Biochemist: This site on a MoaD/ThiS family protein mixes exposed hydrophobic side chains with charged residues and a glycine-rich tail. How does an antibody Fv cover the greasy parts while satisfying the polar groups beside them?

Target: MTQAATIKIVFFGRPADRFGGERMIDGPQGGLRMSDLRRRIAITADGGDILLDPAIRGAVDGVECDDDAWVSPGQEAAFFSIFSGG

Starting Fv: VH: EVQLVESGGGLVQPGGSLRLSCAASGFTVSSYVIHWVRQAPGKGLEWVAATYALRGEITYADSVKGRFTISADTSKNTAYLQMNSLRAEDTAVYYCARQADGQLGSFDYWGQGTLVTVSS VL: DIQMTQSPSSLSASVGDRVTITCRASQSVHFVLAWYQQKPGKAPKLLIYSALRLHSGVPSRFSGSRSGTDFTLTISSLQPEDFATYYCQQAFDGTTFGQGTKVEIK

Predicted structure:
């Protein structure tokens, strides 16, 4: 099995209730768009379709971003809802 | 011009009830997550409850579950905290706060606070 | 539940000093951490969001840092208006505040 590179993904709010707080996802060595990352998780994870909800926001290294943003190995991508249960 | 103003605090006996109001101006209250945070005299900050009225989402701290009810009235642009079965340990200044957009769960605007004293 | 432990609980410093306050999370909160300043009789005021980011209108002498579950707030040159109590807040899983750090001017 050949690994290209792994990307750390952080979840909080509703996505964390579904998946826990983080995952590692295989991706291209040069990175990928947040939209591509969102789609990969939606396909591969049980309940991953929650990430297709437009209310789920994205961030890279603590900076909120749209789906056109690039994420590279070594950065922390995040998907989250603005409301988190306590 | 964003502003939050709390009201409804006062002196109440144990077992009593109070309703706090958080009147908002400069933004639509239902479009933001609104929090209640309390501070007992000489103590730190304690999160109490939150509501996101746009999605019908509500959560409470364990210490107040079953006794407090958070709500919002969009027509009055006001959030509320109904506090029942009050105890001495509920004595605090109660703040309402708005969760900032784009700032990952931080609170960018706070009201001045309203004092609730629970005493025999 | 995630506990936030601040240190020190209080400190005394002179105008012009560099002041560092730390906050440790009991488990990972990643970058979902804020710092607040509270003066007596006033509501808290947001200083730092996302662990590292300065909130609009906050003086540049304030900065935040993150190392794993350890977070710091630094005041590079303490001013008379900076004596206050400082709180960290995680919002990664629920909302939890640290216990506060009181900064007193000598």
């Amino acid at each position: 099995m050949t690994q290209a590179a792994t990307i750390k993904i952080v979840f909080f709010g509703r996505p964390a209730d579904r998946f826990g707080g983080e995952r590692m996802i295989d991706g291209p060595q040069g990175g990928l768009r947040m939209s591509d990352l969102r789609r990969r998780i939606a396909i591969t994870a049980d309940g991953g379709d929650i990430l297709l909800d437009p209310a789920i926001r994205g961030a890279v290294d603590g900076v909120e971003c749209d789906d056109d943003a690039w994420v590279s190995p070594g950065q922390e991508a995040a998907f989250f809802s603005i409301f988190s249960g306590g | 011009e964003v502003q939050l103003v709390e009201s409804g605090g006062g002196l109440v006996q144990p077992g009593g009830s109070l309703r706090l109001s958080c009147a908002a101006s400069g933004f639509t209250v239902s479009s933001y997550v609104i929090h209640w945070v309390r501070q007992a005299p000489g103590k730190g900050l304690e999160w109490v409850a939150a509501t996101y009225a746009l999605r019908g989402e509500i959560t409470y701290a364990d210490s107040v579950k079953g006794r407090f009810t958070i709500s919002a009235d969009t027509s009055k642009n006001t959030a509320y905290l109904q506090m029942n079965s009050l105890r001495a340990e509920d004595t605090a200044v109660y703040y309402c706060a708005r969760q900032a957009d784009g700032q990952l769960g931080s609170f960018d605007y706070w009201g001045q606070g309203t004092l609730v004293t629970v005493s025999s | 539940d995630i506990q936030m432990t601040q240190s020190p609980s209080s400190l005394s410093a002179s105008v012009g000093d560099r002041v560092t306050i730390t906050c440790r999370a009991s488990q990972s909160v990643h970058f979902v951490l804020a710092w607040y300043q509270q003066k007596p009789g006033k509501a808290p005021k947001l200083l730092i969001y996302s662990a590292l980011r300065l909130h609009s209108g906050v003086p540049s002498r304030f900065s935040g840092s993150r190392s794993g579950t350890d977070f710091t707030l630094t005041i590079s040159s303490l001013q008379p208006e900076d004596f206050a109590t400082y709180y960290c807040q995680q919002a990664f899983d629920g909302t939890t505040f640290g216990q506060g750090t009181k900064v007193e001017i000598k």

Structural biologist: Every structure and binding outcome here is computed, not measured. Antibody residues carry HC or LC, for heavy or light chain, and are numbered sequentially along each. Unlabelled residues are the target's.

Biochemist: What does HC valine 33 to alanine do?

Structural biologist: Predicted affinity decreases sharply. HC Val33, in CDR-H1, rests against Ile82 and Phe83, and the variant has no reliable placement. Losing two methyl groups probably leaves that hydrophobic pair poorly covered.

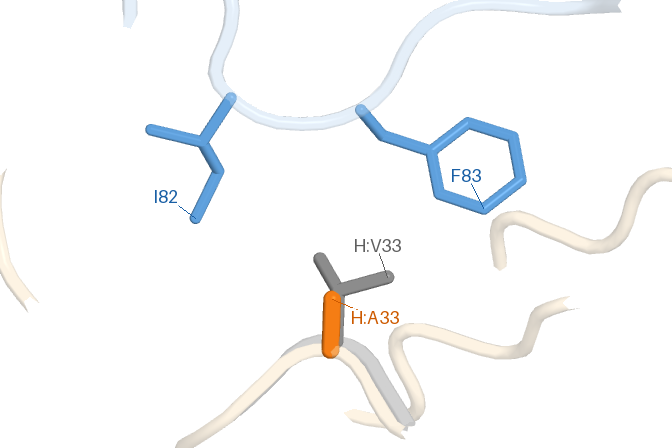
HC valine 33 to alanine, laid onto the earlier pose beside Ile82 and Phe83, with the old side chain gray, the new orange and target residues blue. In every panel, a dashed line is a polar contact in that particular model; only those that persist from model to model count as bonds in the text.

Biochemist: And LC aspartate 93 to serine?

Structural biologist: The predicted effect is neutral, so the starting design remains the running best. In CDR-L3, aspartate only grazes Gly85, and serine only grazes Ser84 and Gly86.

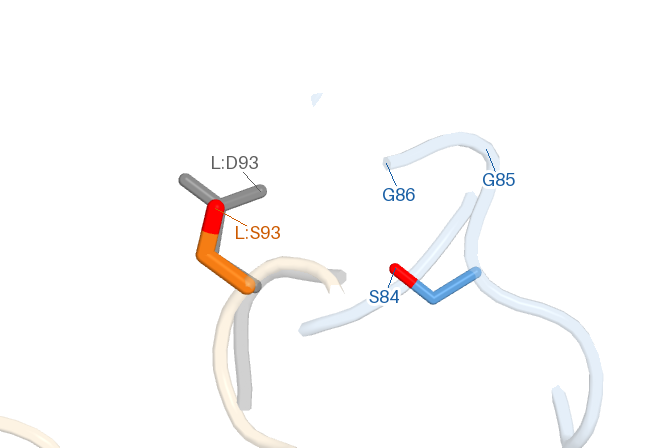
LC aspartate 93 to serine, near Ser84, Gly85 and Gly86.

Biochemist: LC phenylalanine 31 to methionine?

Structural biologist: That is a predicted loss. The CDR-L1 ring lies against Asp61 and Gly62, whereas methionine just brushes Glu76, and the salt bridge from framework LC Arg66 to Glu76 disappears. A flat ring may cover this surface better than a flexible chain.

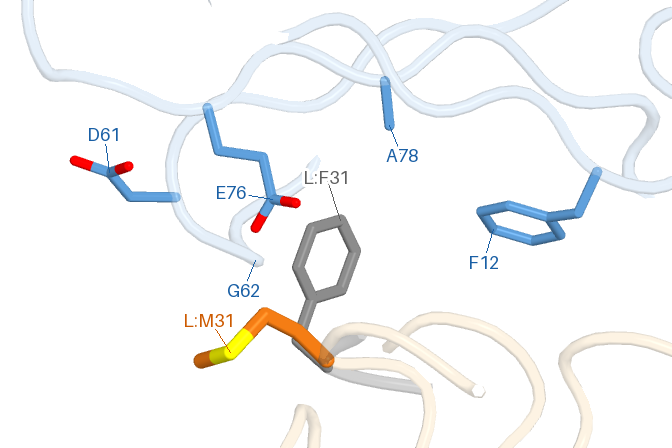
LC phenylalanine 31 to methionine, with Asp61, Gly62 and Glu76.

Biochemist: What about HC threonine 59 to valine?

Structural biologist: The predicted effect is strongly negative. HC Thr59, in CDR-H2, contacts Phe83 and Gly85, and with valine the complex cannot be modelled with confidence. Their similar shapes suggest that the hydroxyl matters, though the contacts don't show why.

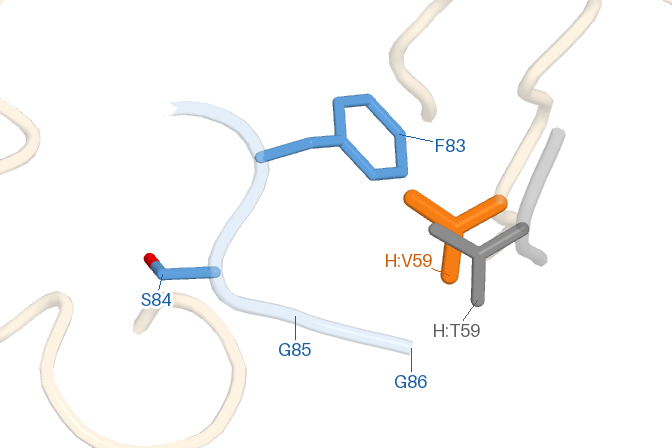
HC threonine 59 to valine, beside Phe83 and Gly85.

Biochemist: Suppose we combine HC tyrosine 52 to arginine, HC glutamine 99 to arginine and LC glycine 94 to proline.

Structural biologist: A large predicted loss follows, with no dependable pose. Originally HC Tyr52 covers Ile82 and Phe83, HC Gln99 hydrogen-bonds to the Ile82 backbone, and LC Gly94 bonds backbone to backbone with Gly85. Two charges beside a hydrophobic patch could be costly, as could proline's rigidity, but the effects can't be separated.

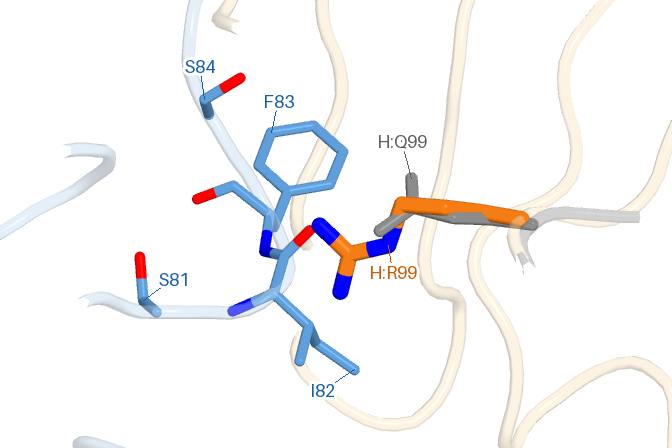
HC glutamine 99 to arginine, laid onto the earlier pose near Ile82 and Phe83.

Biochemist: How does LC phenylalanine 92 to tyrosine fare?

Structural biologist: Predicted affinity increases, making this the running best. The CDR-L3 ring gives up Val10 but stays against Phe12, and now hydrogen-bonds to the Phe11 backbone, presumably through its new hydroxyl. Elsewhere, LC Phe31 picks up Val10, LC His30 meets Glu22, and LC Arg53 bonds to the Asp61 backbone.

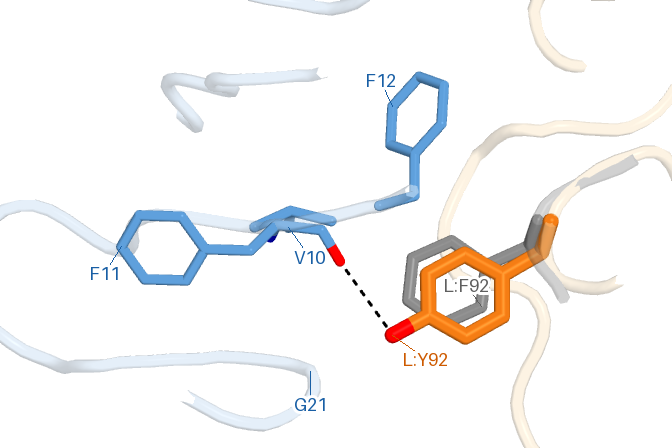
LC phenylalanine 92 to tyrosine, with Val10, Phe11 and Phe12.

Biochemist: Then HC glycine 102 to leucine, with LC tyrosine 92 to glycine and LC glycine 94 to tyrosine?

Structural biologist: Predicted affinity decreases steeply, and no trustworthy complex emerges. In the running best, the HC Gly102 backbone bonds to Glu64, LC Tyr92 holds Phe11 and Phe12, and LC Gly94 skims the tail. Removing the ring or adding bulk at either glycine could be responsible.

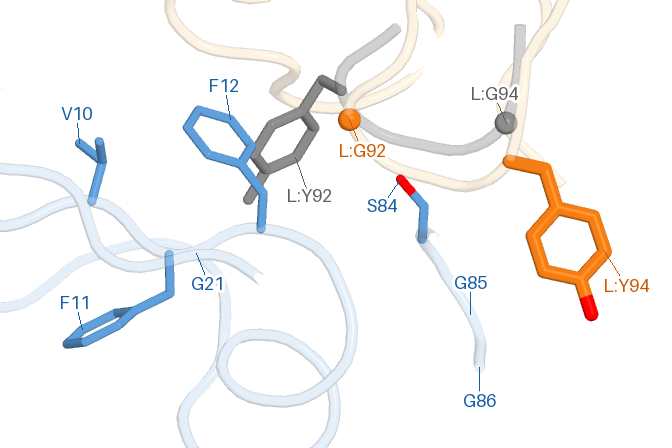
LC tyrosine 92 to glycine and LC glycine 94 to tyrosine, with Phe11, Phe12 and Ser84 through Gly86.

Biochemist: What comes of LC arginine 53 to tyrosine?

Structural biologist: A predicted gain, which carries forward into the running best. Like arginine, this CDR-L2 tyrosine bonds to the Asp61 backbone and contacts Val63, but it also lies against Gly62. Glycine leaves the backbone exposed, which probably suits a flat ring.

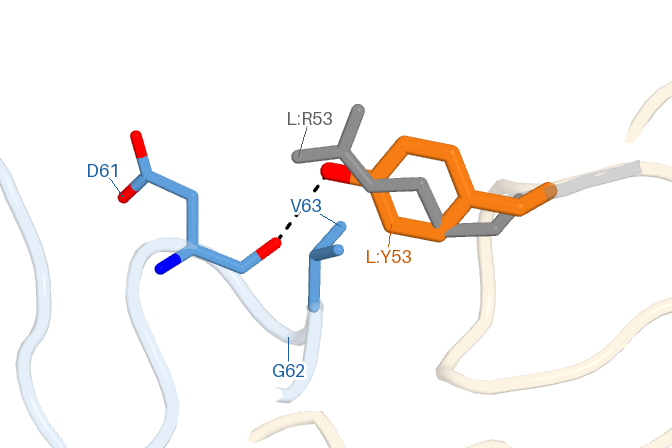
LC arginine 53 to tyrosine, beside Asp61, Gly62 and Val63.

Biochemist: And HC glycine 102 to leucine by itself?

Structural biologist: The predicted effect is severely negative. In CDR-H3, the backbone hydrogen bond to Glu64 gives way to leucine pressing against that residue. Covering a carboxylate with hydrocarbon is probably costly, and a new backbone bond from HC Asp101 to Arg57 doesn't compensate.

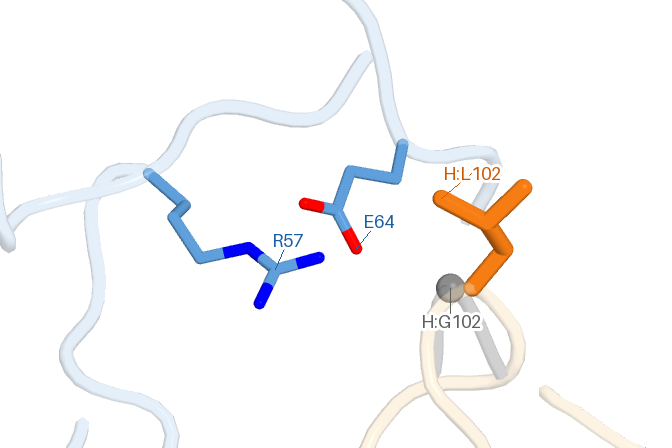
HC glycine 102 to leucine, with Arg57 and Glu64.

Biochemist: HC glycine 102 to histidine?

Structural biologist: Predicted affinity is essentially unchanged, so glycine stays. Histidine also leans on Glu64, but supplies a hydrogen bond in place of glycine's. That suggests leucine's problem is its lack of polarity more than its size.

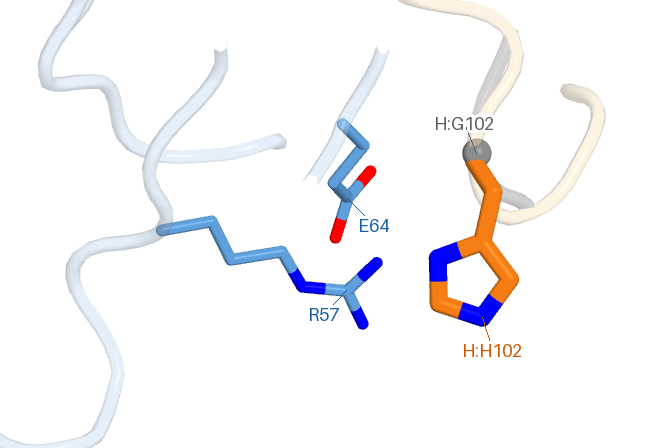
HC glycine 102 to histidine, with Arg57 and Glu64.

Biochemist: What about HC leucine 104 to isoleucine, LC aspartate 93 to serine and LC glycine 94 to lysine together?

Structural biologist: The predicted effect is positive, and all three join the running best. In CDR-H3, leucine touches Gly62 and Phe80, while isoleucine reaches Phe12, Glu64 and Phe80. LC Ser93 adds only a faint contact with Ser84. LC Lys94 turns glycine's glancing contact there into a backbone-to-backbone bond and rests on Gly85, and the LC Ala91 backbone also bonds to Ser84. The HC Gly102 bond goes, as do LC Phe31's contacts with Val10 and Glu76. No single replacement can take the credit from this variant.

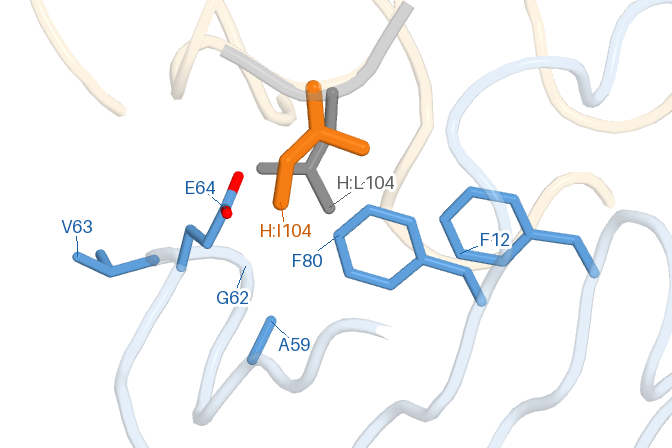
HC leucine 104 to isoleucine, with Phe12, Gly62, Glu64 and Phe80.

Biochemist: Take HC isoleucine 104 to leucine, LC tyrosine 92 to phenylalanine and LC lysine 94 to glycine.

Structural biologist: Together they give a predicted loss. HC Leu104 returns to Gly62 and Phe80, leaving Phe12. LC Phe92 touches Phe12 and Gly21 but lacks the bond to Phe11, and both backbone bonds to Ser84 vanish. The missing hydroxyl probably contributes, given its earlier benefit.

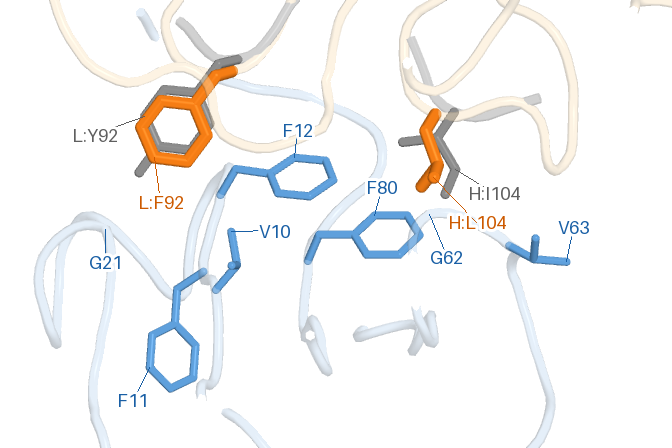
HC isoleucine 104 to leucine and LC tyrosine 92 to phenylalanine, with Phe11, Phe12, Gly62 and Phe80.

Biochemist: And HC alanine 50 to valine, HC tyrosine 52 to valine and HC aspartate 101 to serine?

Structural biologist: Predicted affinity decreases greatly. Both valines keep their predecessors' partners, Phe83 for HC Val50 and Ile82 and Phe83 for HC Val52, but serine forfeits the salt bridge to Arg57. Although HC His35 now meets Phe83, HC Glu57 and HC Thr59 leave it, and HC Gln99 loses its bond to Ile82. Either the reshaped pocket or the lost charge pair could explain this.

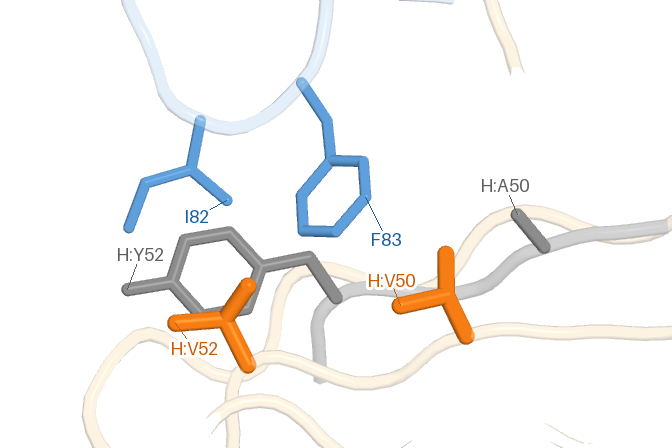
HC tyrosine 52 to valine and HC alanine 50 to valine, beside Ile82 and Phe83.

Biochemist: LC serine 93 to tyrosine?

Structural biologist: There is no clear predicted gain or loss, and serine stays. The ring settles against Gly85 where serine merely skims Ser84, yet the position seems indifferent.

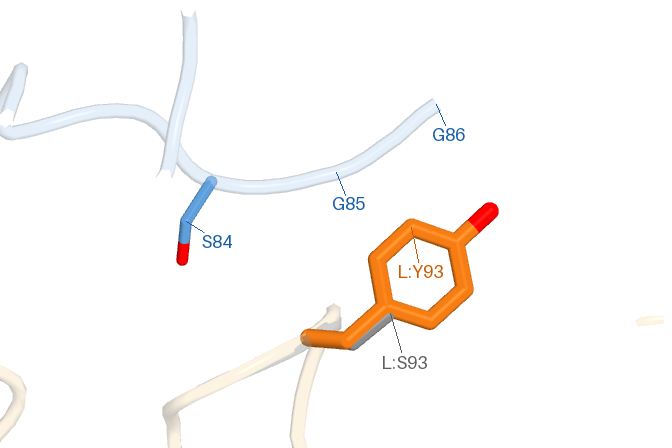
LC serine 93 to tyrosine, near Ser84 and Gly85.

Biochemist: What does LC lysine 94 to glycine do alone?

Structural biologist: Predicted affinity holds about level, and the running best keeps lysine. Both backbone bonds to Ser84 and the Gly85 contact go, so they appear dispensable. Since LC Ser93 was also neutral earlier, HC Ile104 is the likeliest source of their shared gain, though no variant isolates it.

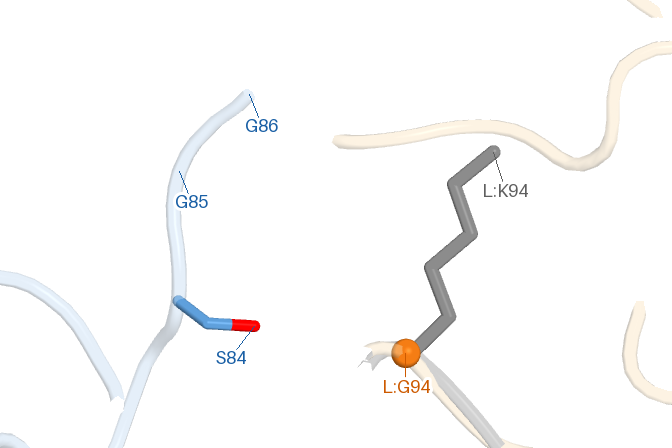
LC lysine 94 to glycine, near Ser84 and Gly85.

Biochemist: And LC alanine 91 to leucine?

Structural biologist: The predicted effect is negligible, so alanine remains. Both residues bond to Ser84 through their backbone, and the longer side chain finds no new target partner.

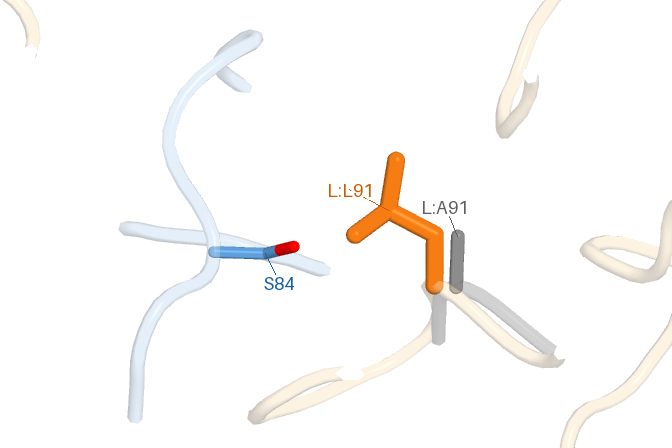
LC alanine 91 to leucine, beside Ser84.

Biochemist: Which design is best overall?

Structural biologist: The one carrying HC Ile104 with LC Tyr53, LC Tyr92, LC Ser93 and LC Lys94. Its interface is confidently modelled, and it shows a large predicted gain over the start.

Final Fv: VH: EVQLVESGGGLVQPGGSLRLSCAASGFTVSSYVIHWVRQAPGKGLEWVAATYALRGEITYADSVKGRFTISADTSKNTAYLQMNSLRAEDTAVYYCARQADGQIGSFDYWGQGTLVTVSS VL: DIQMTQSPSSLSASVGDRVTITCRASQSVHFVLAWYQQKPGKAPKLLIYSALYLHSGVPSRFSGSRSGTDFTLTISSLQPEDFATYYCQQAYSKTTFGQGTKVEIK

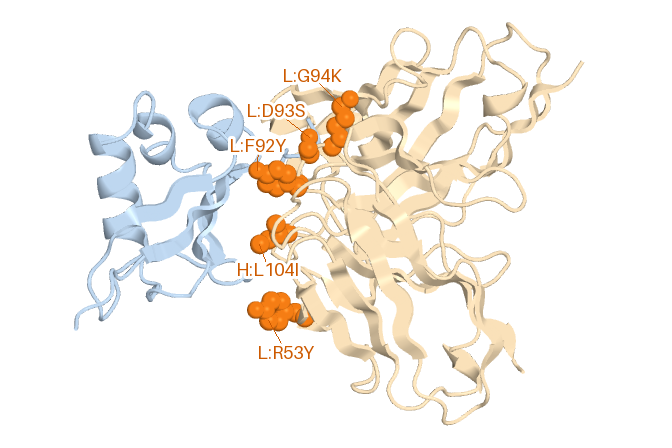
The final complex, with the target pale blue, the binder pale orange and side chains that differ from the start as orange spheres.

Biochemist: So what does this target want from a binder?

Structural biologist: The predictions favor keeping HC Val33 and HC Thr59 around the Ile82 and Phe83 patch. HC Tyr52, HC Gln99 and the HC Asp101 salt bridge to Arg57 look worth preserving too, though they change only in combinations. Around Phe12 and Gly62, rings are favored: phenylalanine at LC 31, and tyrosines at LC 53 and LC 92 that pair surface contact with a hydrogen bond to the target's backbone. Isoleucine probably suits HC 104, between Phe12 and Phe80.

LC 91, LC 93 and LC 94, along the tail, tolerate the single replacements tried without predicted benefit. What the predictions disfavor is shrinking HC Val33, removing the hydroxyl from HC Thr59, trading the LC Phe31 ring for methionine, or placing a purely hydrophobic side chain at HC 102, where glycine or histidine better suits Glu64.